# Antibody variants against a charged patch on a cysteine desulfurase

This site on the cysteine desulfurase from Periweissella mixes acidic and basic side chains with an exposed tyrosine and methionine, spread over helices and loops. A binder has to cover the nonpolar surface while compensating the charged groups that it removes from water.

Target sequence: MAFDKQVQLLGDTDTYSVHPSIKKYSLMDTGFIQQNSGAYQLMRQLEPNKAFNASFKLKIVFAQDLSGFKMKTVNALGNTVINIFTHKNSEVLTQQFHFYIQELVDREILVKD

Starting antibody Fv: VH: QVQLQESGPGLVKPSETLSLTCTVSGFSVSKYRNHWVRQAPGKGLEWLGVIGFYGWKFYNTPFTSRLTISVDTSKNQFSLKLSSVTAADTAVYYCARQDSSGLDHWGQGTLVTVSS VL: EIVLTQSPDFQSVTPKEKVTITCRASQSVSFDLHWYQQKPDQSPKLLIKHASTLLSGIPSRFSGSGSGTDFTLTINSLEAEDAATYYCQQDLDIPLTFGQGTKLEIK

The predicted pose of the binder on its target:
Amino acid sequence: MAFDKQVQLLGDTDTYSVHPSIKKYSLMDTGFIQQNSGAYQLMRQLEPNKAFNASFKLKIVFAQDLSGFKMKTVNALGNTVINIFTHKNSEVLTQQFHFYIQELVDREILVKD
Amino acid sequence: QVQLQESGPGLVKPSETLSLTCTVSGFSVSKYRNHWVRQAPGKGLEWLGVIGFYGWKFYNTPFTSRLTISVDTSKNQFSLKLSSVTAADTAVYYCARQDSSGLDHWGQGTLVTVSS
Amino acid sequence: EIVLTQSPDFQSVTPKEKVTITCRASQSVSFDLHWYQQKPDQSPKLLIKHASTLLSGIPSRFSGSGSGTDFTLTINSLEAEDAATYYCQQDLDIPLTFGQGTKLEIK
Repeated sequence: MAFDKQVQLLGDTDTYSVHPSIKKYSLMDTGFIQQNSGAYQLMRQLEPNKAFNASFKLKIVFAQDLSGFKMKTVNALGNTVINIFTHKNSEVLTQQFHFYIQELVDREILVKD
Repeated sequence: QVQLQESGPGLVKPSETLSLTCTVSGFSVSKYRNHWVRQAPGKGLEWLGVIGFYGWKFYNTPFTSRLTISVDTSKNQFSLKLSSVTAADTAVYYCARQDSSGLDHWGQGTLVTVSS
Repeated sequence: EIVLTQSPDFQSVTPKEKVTITCRASQSVSFDLHWYQQKPDQSPKLLIKHASTLLSGIPSRFSGSGSGTDFTLTINSLEAEDAATYYCQQDLDIPLTFGQGTKLEIK
């Protein structure tokens, strides 16, 4: 999947873009881990009462040059996209998603369009 | 009302560890990037390192083997340890906060002298 | 590592005159270049962030300009209290780096 400057999750009405003033180190100090490919990955659990490996997850991957990103909400194995906005537990899932995304907006990594 | 205050011993013997604490008020230490900067007498500013939001840290290259920066969120403090000091480590040490950009608030600085 | 080179290293200046200090980066820092003033025996003080944004409480005689690799700090009418050392600093990338400083003295 190619990196995009603007991303909308499955079922979301909001769209997010790369912040124009993103600093090269901003991802590392908000919890991203650089992968062997050079891309930066964030994994966060969306179900706070479960162990990390058993939880639905938010996955965000930035290009090494910060030109774009990918974002999706996935099952515990990370292999199936979950629509957190229509899920029966959407209240908890979307609350956790918005908590994490607001931090990235506040730290000038993303902009909410 | 945003304040940073360095504290620690002003005299350290060679080969020992320099240890400083920055106590902050008017903001939560965990919500900002916090830095250590030093200045040898009559010299310019030298950036030592940063501790970020989730314990992420980066040390300037000459210090990677000797420097440790840590945070204690319960006391609203962050700390510096510099091991194996020599006379070249004699300097005024500053702690500073980074808002989005720039080091917008600094402590008053504390002189640390490395001498026998 | 991004090296910042200031010019001049030292300048003796008459009050009321215009002073210009330059900072050149070894590679582009976009607008992530900041200026500090340090008076003797004091902590550095942030004057200008993002090349041109004046901090609250800083006199309007101070201004900044530039982007990319070439930046300028200007003091339009020098006051006696402006005698200090001035530093540029970039925070686009780690390690954060400072220029070597420019010392201004009053004639």

All structures and binding outcomes here are computed, and none has been measured. Binder residues carry the prefix H: for the heavy chain or L: for the light chain, and target residues carry none. Numbering runs sequentially along each chain and follows no antibody scheme. Each step is made on the baseline, the best design so far.

## 1. H:G52S

H:Gly52, in CDR-H2, grazes target Asp29. Predicted binding of the serine variant shows a large loss relative to the baseline. No reliable pose emerges, so crowding by the added side chain is only a possible cause.

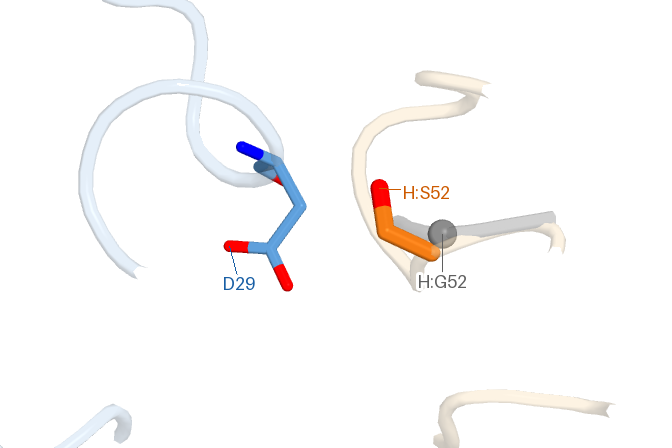
H:G52S is overlaid on the baseline pose near target Asp29, with the old residue gray, the new one orange and target residues blue. Each close-up shows one of several predicted models, with close polar atoms joined by dashes; the text goes by what most predictions agree on, which may be fewer bonds.

## 2. L:D32Y

L:Asp32, in CDR-L1, forms a salt bridge with target Lys23. Tyrosine here is predicted to weaken the interaction greatly. The variant cannot be placed with confidence, but trading the lysine's charge partner for a bulky neutral ring is a plausible cost.

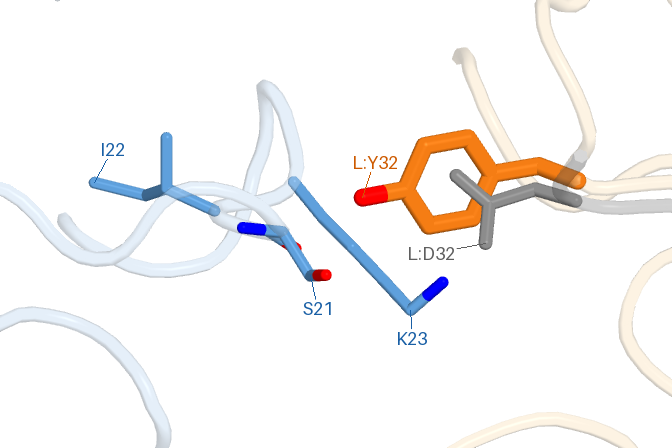
L:D32Y is overlaid on the baseline pose beside target Ser21, Ile22 and Lys23.

## 3. H:F53Y, H:Y54R and L:D93N

In CDR-H2, H:Phe53 rests against target Asp29 and Arg107, while H:Tyr54 skims Asp29, Thr30 and Glu103. L:Asp93, in CDR-L3, lies against Lys24. With all three mutations, affinity is expected to fall sharply. The modelled complex is uncertain, and no single mutation can be blamed.

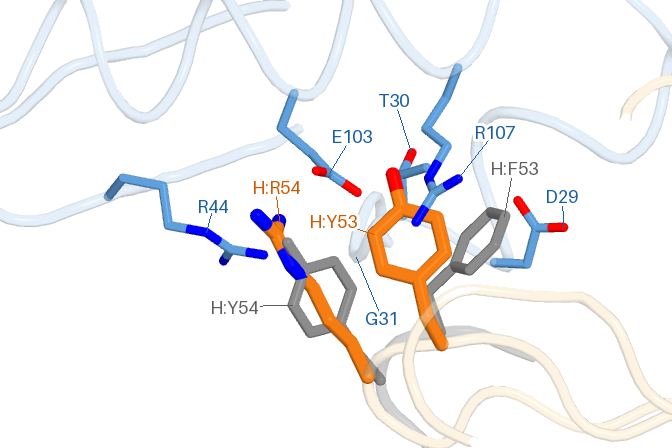
H:F53Y and H:Y54R are overlaid on the baseline pose near target Asp29, Thr30, Glu103 and Arg107.

## 4. H:F53Q

Glutamine replaces the H:Phe53 ring that lies against target Asp29 and Arg107. Predicted affinity decreases from the baseline. There is no dependable pose, though a flexible polar chain probably substitutes poorly for a flat ring beside arginine.

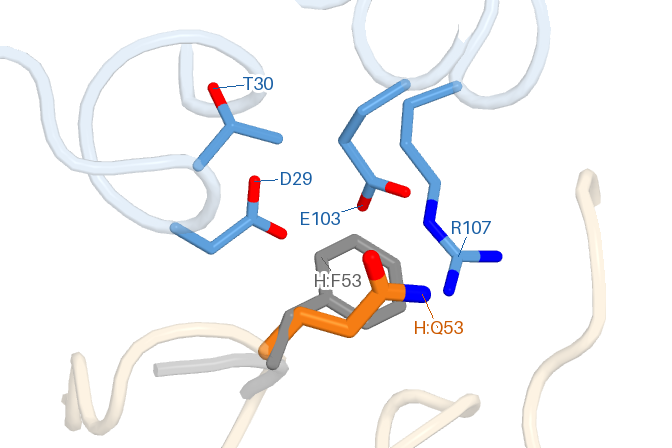
H:F53Q is overlaid on the baseline pose among target Asp29, Thr30, Glu103 and Arg107.

## 5. H:R33W

H:Arg33, in CDR-H1, leans on target Tyr25 and forms a salt bridge with Asp29. For the tryptophan variant, the computed result is a loss of binding. Its placement is unresolved, but an indole cannot supply the positive charge that Asp29 appears to favor.

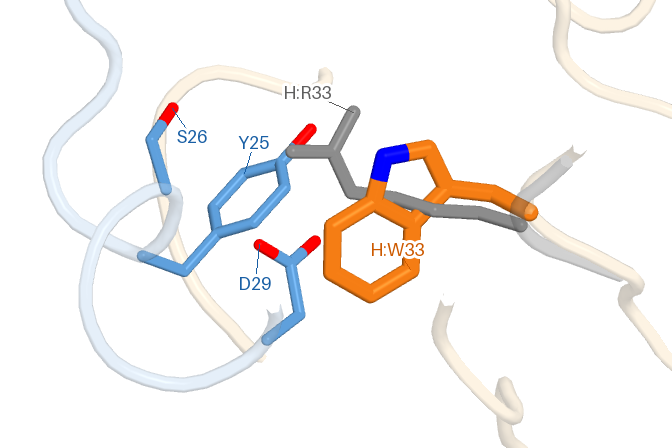
H:R33W is overlaid on the baseline pose by target Tyr25, Ser26 and Asp29.

## 6. L:L92Q

L:Leu92, in CDR-L3, shares a backbone-to-backbone hydrogen bond with target Lys24. Glutamine leaves the predicted interaction about the same, and the baseline stands. The bond persists, probably because it uses only main-chain atoms that both residues provide.

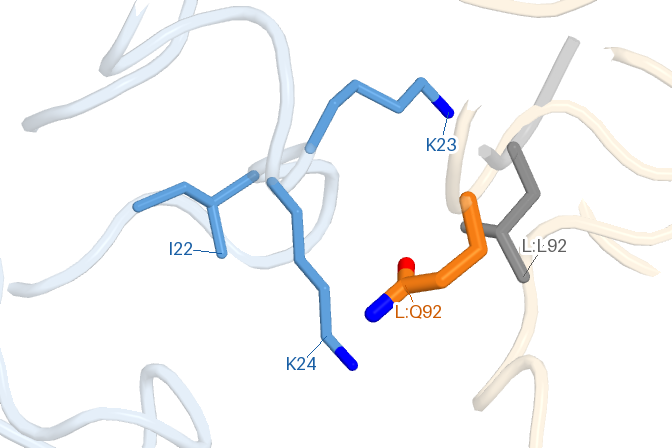
L:L92Q is shown with target Ile22, Lys23 and Lys24.

## 7. L:L96F

L:Leu96, also in CDR-L3, only just reaches target Tyr25. With phenylalanine, affinity is expected to increase, and this variant becomes the baseline.

The new ring packs against Tyr25, suggesting that it fills space that leucine leaves open. The predicted gain comes even though L:Leu92 loses its backbone bond to Lys24 and L:Asp93 no longer rests on that lysine.

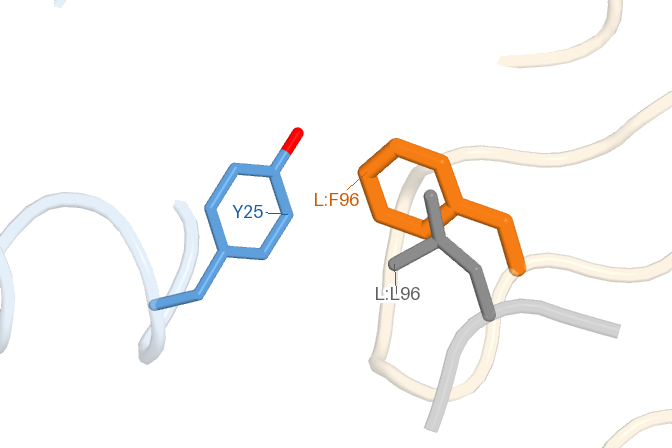
L:L96F is shown with target Tyr25.

## 8. H:S100G, L:D32F and L:D91W

H:Ser100, in CDR-H3, now only brushes target Glu108. L:Asp32 and L:Asp91 both form salt bridges with Lys23, and L:Asp91 also makes a backbone hydrogen bond to Tyr25. After these mutations, predicted affinity drops far below the baseline.

No trustworthy pose results. Replacing the acids around Lys23 with large rings is a likely cause, although the individual effects are not separated.

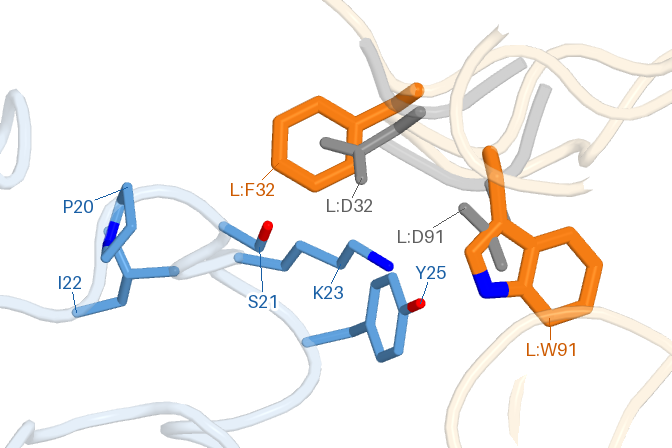
L:D32F and L:D91W are overlaid on the baseline pose near target Ser21, Ile22, Lys23 and Tyr25.

## 9. H:F53L

Leucine replaces H:Phe53 at its contact with target Asp29 and Arg107. Modelled binding shows a loss against the baseline.

Leucine still packs against Asp29 and adds a backbone hydrogen bond to it, but gives up the packing on Arg107. H:Arg33 and H:Tyr54 gain packing nearby, while hydrogen bonds from H:Tyr54 to Glu103 and H:Ser101 to Lys23 disappear. Together with step 4, this suggests that the phenyl ring suits the span between Asp29 and Arg107.

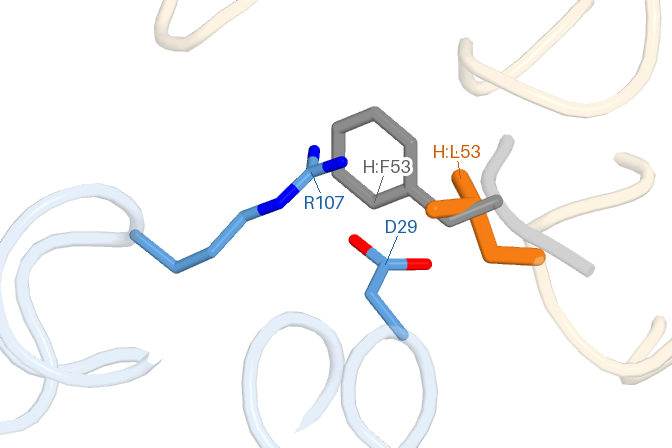
H:F53L is shown with target Asp29 and Arg107.

## 10. L:D91N

L:Asp91, in CDR-L3, pairs with target Lys23 and makes a backbone hydrogen bond to Tyr25. Asparagine, similar in shape but neutral, is predicted to weaken the interaction.

It makes only glancing contact with either residue, and H:Ser101 loses its hydrogen bond to Lys23. Because size hardly changes, the missing charge is the likeliest explanation.

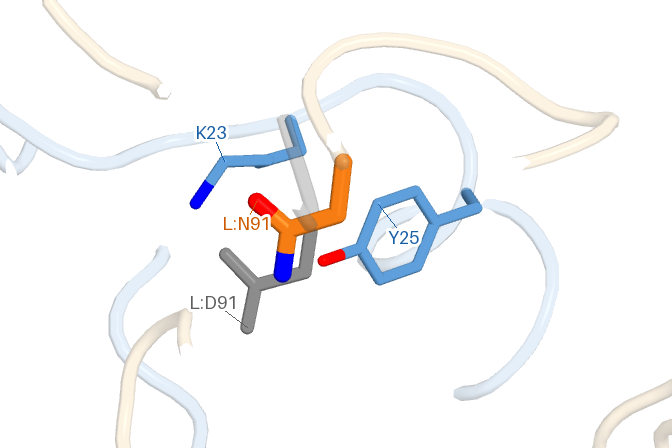
L:D91N is shown with target Lys23 and Tyr25.

## 11. H:Y54P

In this baseline, H:Tyr54 hydrogen-bonds to target Glu103. With proline, affinity is expected to decrease steeply. The prediction settles on no clear pose. Proline removes the hydroxyl-bearing ring and restricts the backbone, so it may both cost the contact and distort CDR-H2.

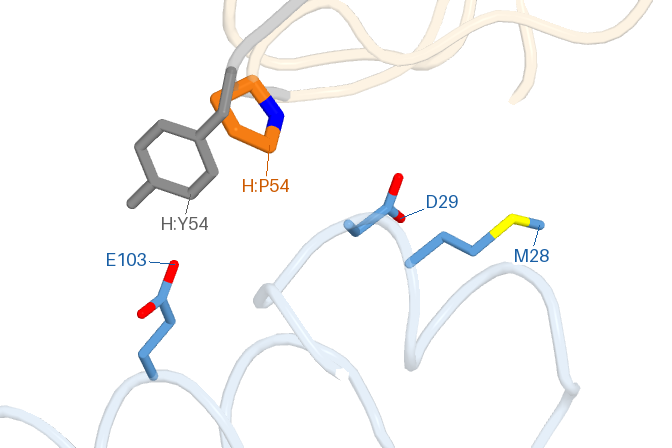
H:Y54P is overlaid on the baseline pose near target Met28, Asp29 and Glu103.

## 12. L:I94Y

L:Ile94, in CDR-L3, sits against target Tyr25. Following the mutation to tyrosine, computed affinity falls far below the baseline.

The new ring also packs against Tyr25, while H:Trp56 stops doing so. The larger residue may crowd its neighbors, but these contacts alone do not explain so large a loss.

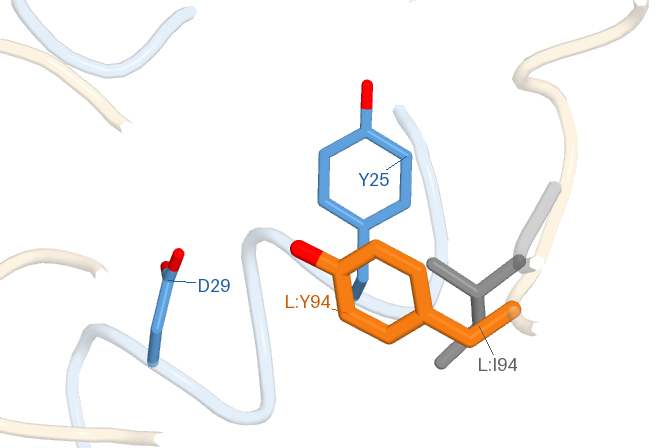
L:I94Y is shown with target Tyr25 and Asp29.

## 13. H:S100H, L:D32F and L:L92K

H:Ser100 grazes target Glu108, L:Asp32 forms its salt bridge with Lys23, and L:Leu92 skims Ile22, Lys23 and Tyr25. Predicted binding of the combined variant shows a large loss.

L:Phe32 lies against Ser21 and Lys23 but offers no countercharge. H:His100 lightly touches Lys23, Tyr25 and Asp106, and L:Lys92 stays peripheral. The lost salt bridge is the leading suspect, consistent with steps 2 and 8, though this variant does not isolate it.

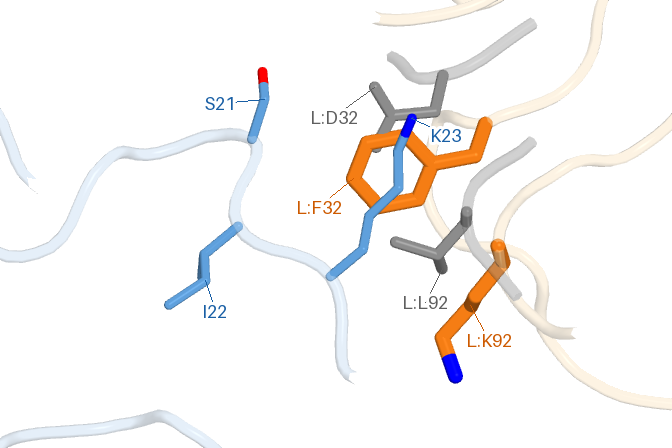
L:D32F and L:L92K are shown with target Ser21, Ile22 and Lys23.

## 14. H:S100N

Asparagine replaces H:Ser100, which has only marginal contact with target Glu108. The mutation is predicted to strengthen the interaction, and it joins L:L96F in the baseline.

H:Asn100 hydrogen-bonds to the backbone of Asp106 and packs against Glu108. Its longer amide side chain plausibly reaches a partner that serine cannot. Elsewhere, H:Arg33 gains packing on Asp29, and H:Tyr54 on Thr30.

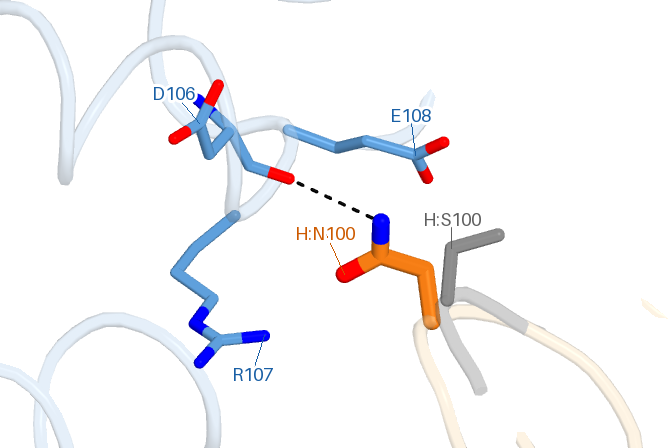
H:S100N is shown with target Asp106, Arg107 and Glu108.

## 15. H:G52S

H:Gly52 still brushes target Asp29 in the updated baseline. With serine here, affinity is expected to decrease greatly.

Serine hydrogen-bonds to Asp29, and L:His50 gains a hydrogen bond and packing with Ser21. However, H:Arg33 loses packing on Asp29, H:Tyr54 loses packing on Glu103, and L:Asp91 loses a backbone hydrogen bond to Lys23. Changes across both chains suggest that accommodating serine shifts the wider fit in this background.

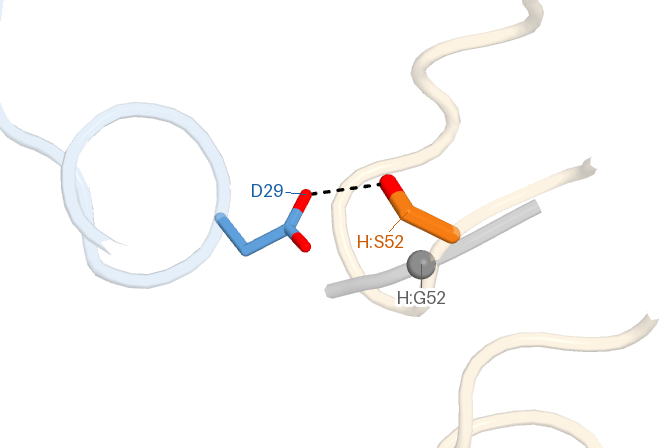
H:G52S is shown with target Asp29.

## 16. L:L92K

L:Leu92 makes glancing contact with target Lys23 and Tyr25. With lysine, predicted affinity is roughly maintained, and the baseline is unchanged. The new residue only skims Ile22, Lys23 and Tyr25, so, as in step 6, this side chain seems to contribute little.

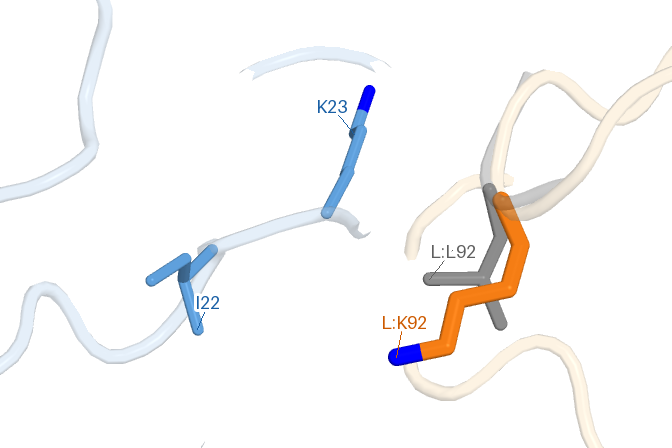
L:L92K is shown with target Ile22 and Lys23.

## 17. H:G52S, H:F58S and L:L92K

H:Gly52 grazes target Asp29, H:Phe58 in CDR-H2 has no consistent target contact, and L:Leu92 brushes Lys23 and Tyr25. Computed binding for this combination shows a gain, and all three mutations enter the baseline.

H:Ser52 both hydrogen-bonds to Asp29 and packs against it, while H:Ser58 and L:Lys92 engage the target little or not at all. H:Asn100 gains a backbone hydrogen bond to Lys23. Packing is lost between H:Arg33 and Asp29 and between H:Trp56 and Tyr25.

On the same baseline, H:G52S alone is strongly unfavorable and L:L92K alone is neutral. A smaller residue at H:58 may let CDR-H2 accommodate H:Ser52, but H:F58S is never tested alone, and the contacts do not settle the cause.

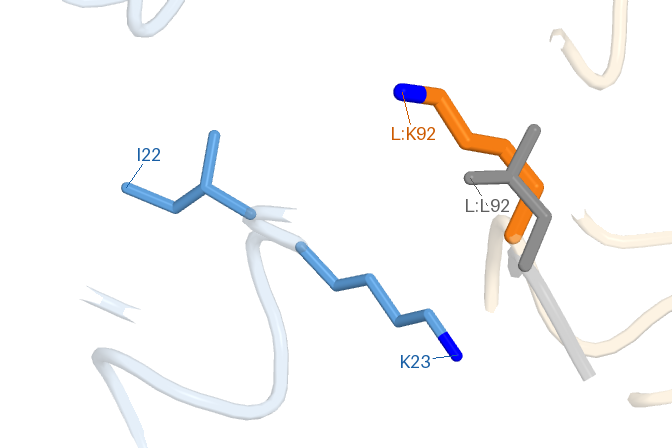
L:L92K, one of this step's mutations, is shown with target Ile22 and Lys23.

## What the target wants from a binder

The best design overall comes from step 17. It carries H:G52S, H:F58S, H:S100N, L:L92K and L:L96F, ranks far above the start in predicted binding, and has a confidently modelled interface.

Final design: VH: QVQLQESGPGLVKPSETLSLTCTVSGFSVSKYRNHWVRQAPGKGLEWLGVISFYGWKSYNTPFTSRLTISVDTSKNQFSLKLSSVTAADTAVYYCARQDNSGLDHWGQGTLVTVSS VL: EIVLTQSPDFQSVTPKEKVTITCRASQSVSFDLHWYQQKPDQSPKLLIKHASTLLSGIPSRFSGSGSGTDFTLTINSLEAEDAATYYCQQDKDIPFTFGQGTKLEIK

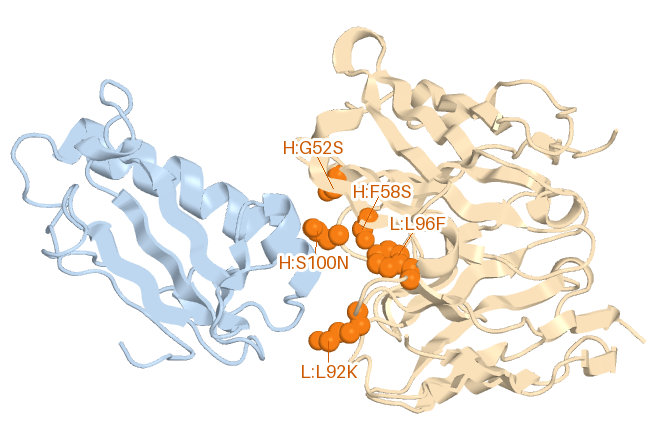
The final complex shows the target in pale blue and the binder in pale orange, with side chains that differ from the start as orange spheres.

The predictions favor matched charges: aspartates at L:32 and L:91 for target Lys23, and arginine at H:33 for Asp29. Around target Tyr25, they favor fitted nonpolar packing from L:Ile94 and L:Phe96, alongside a hydrogen bond from H:Gln98.

On the heavy chain, the preferred arrangement has H:Phe53 spanning Asp29 and Arg107, H:Tyr54 bonding to Glu103, H:Trp56 covering Met28 and Asp29, and the H:Asn100 amide reaching the Asp106 backbone. Position L:92 is more permissive, accepting leucine, glutamine or lysine.

The predictions disfavor neutral replacements for the salt-bridging residues, glutamine or leucine at H:53, proline at H:54 and tyrosine at L:94. At H:52 they prefer glycine to serine as a lone change, and favor serine only in the company of H:F58S and L:L92K.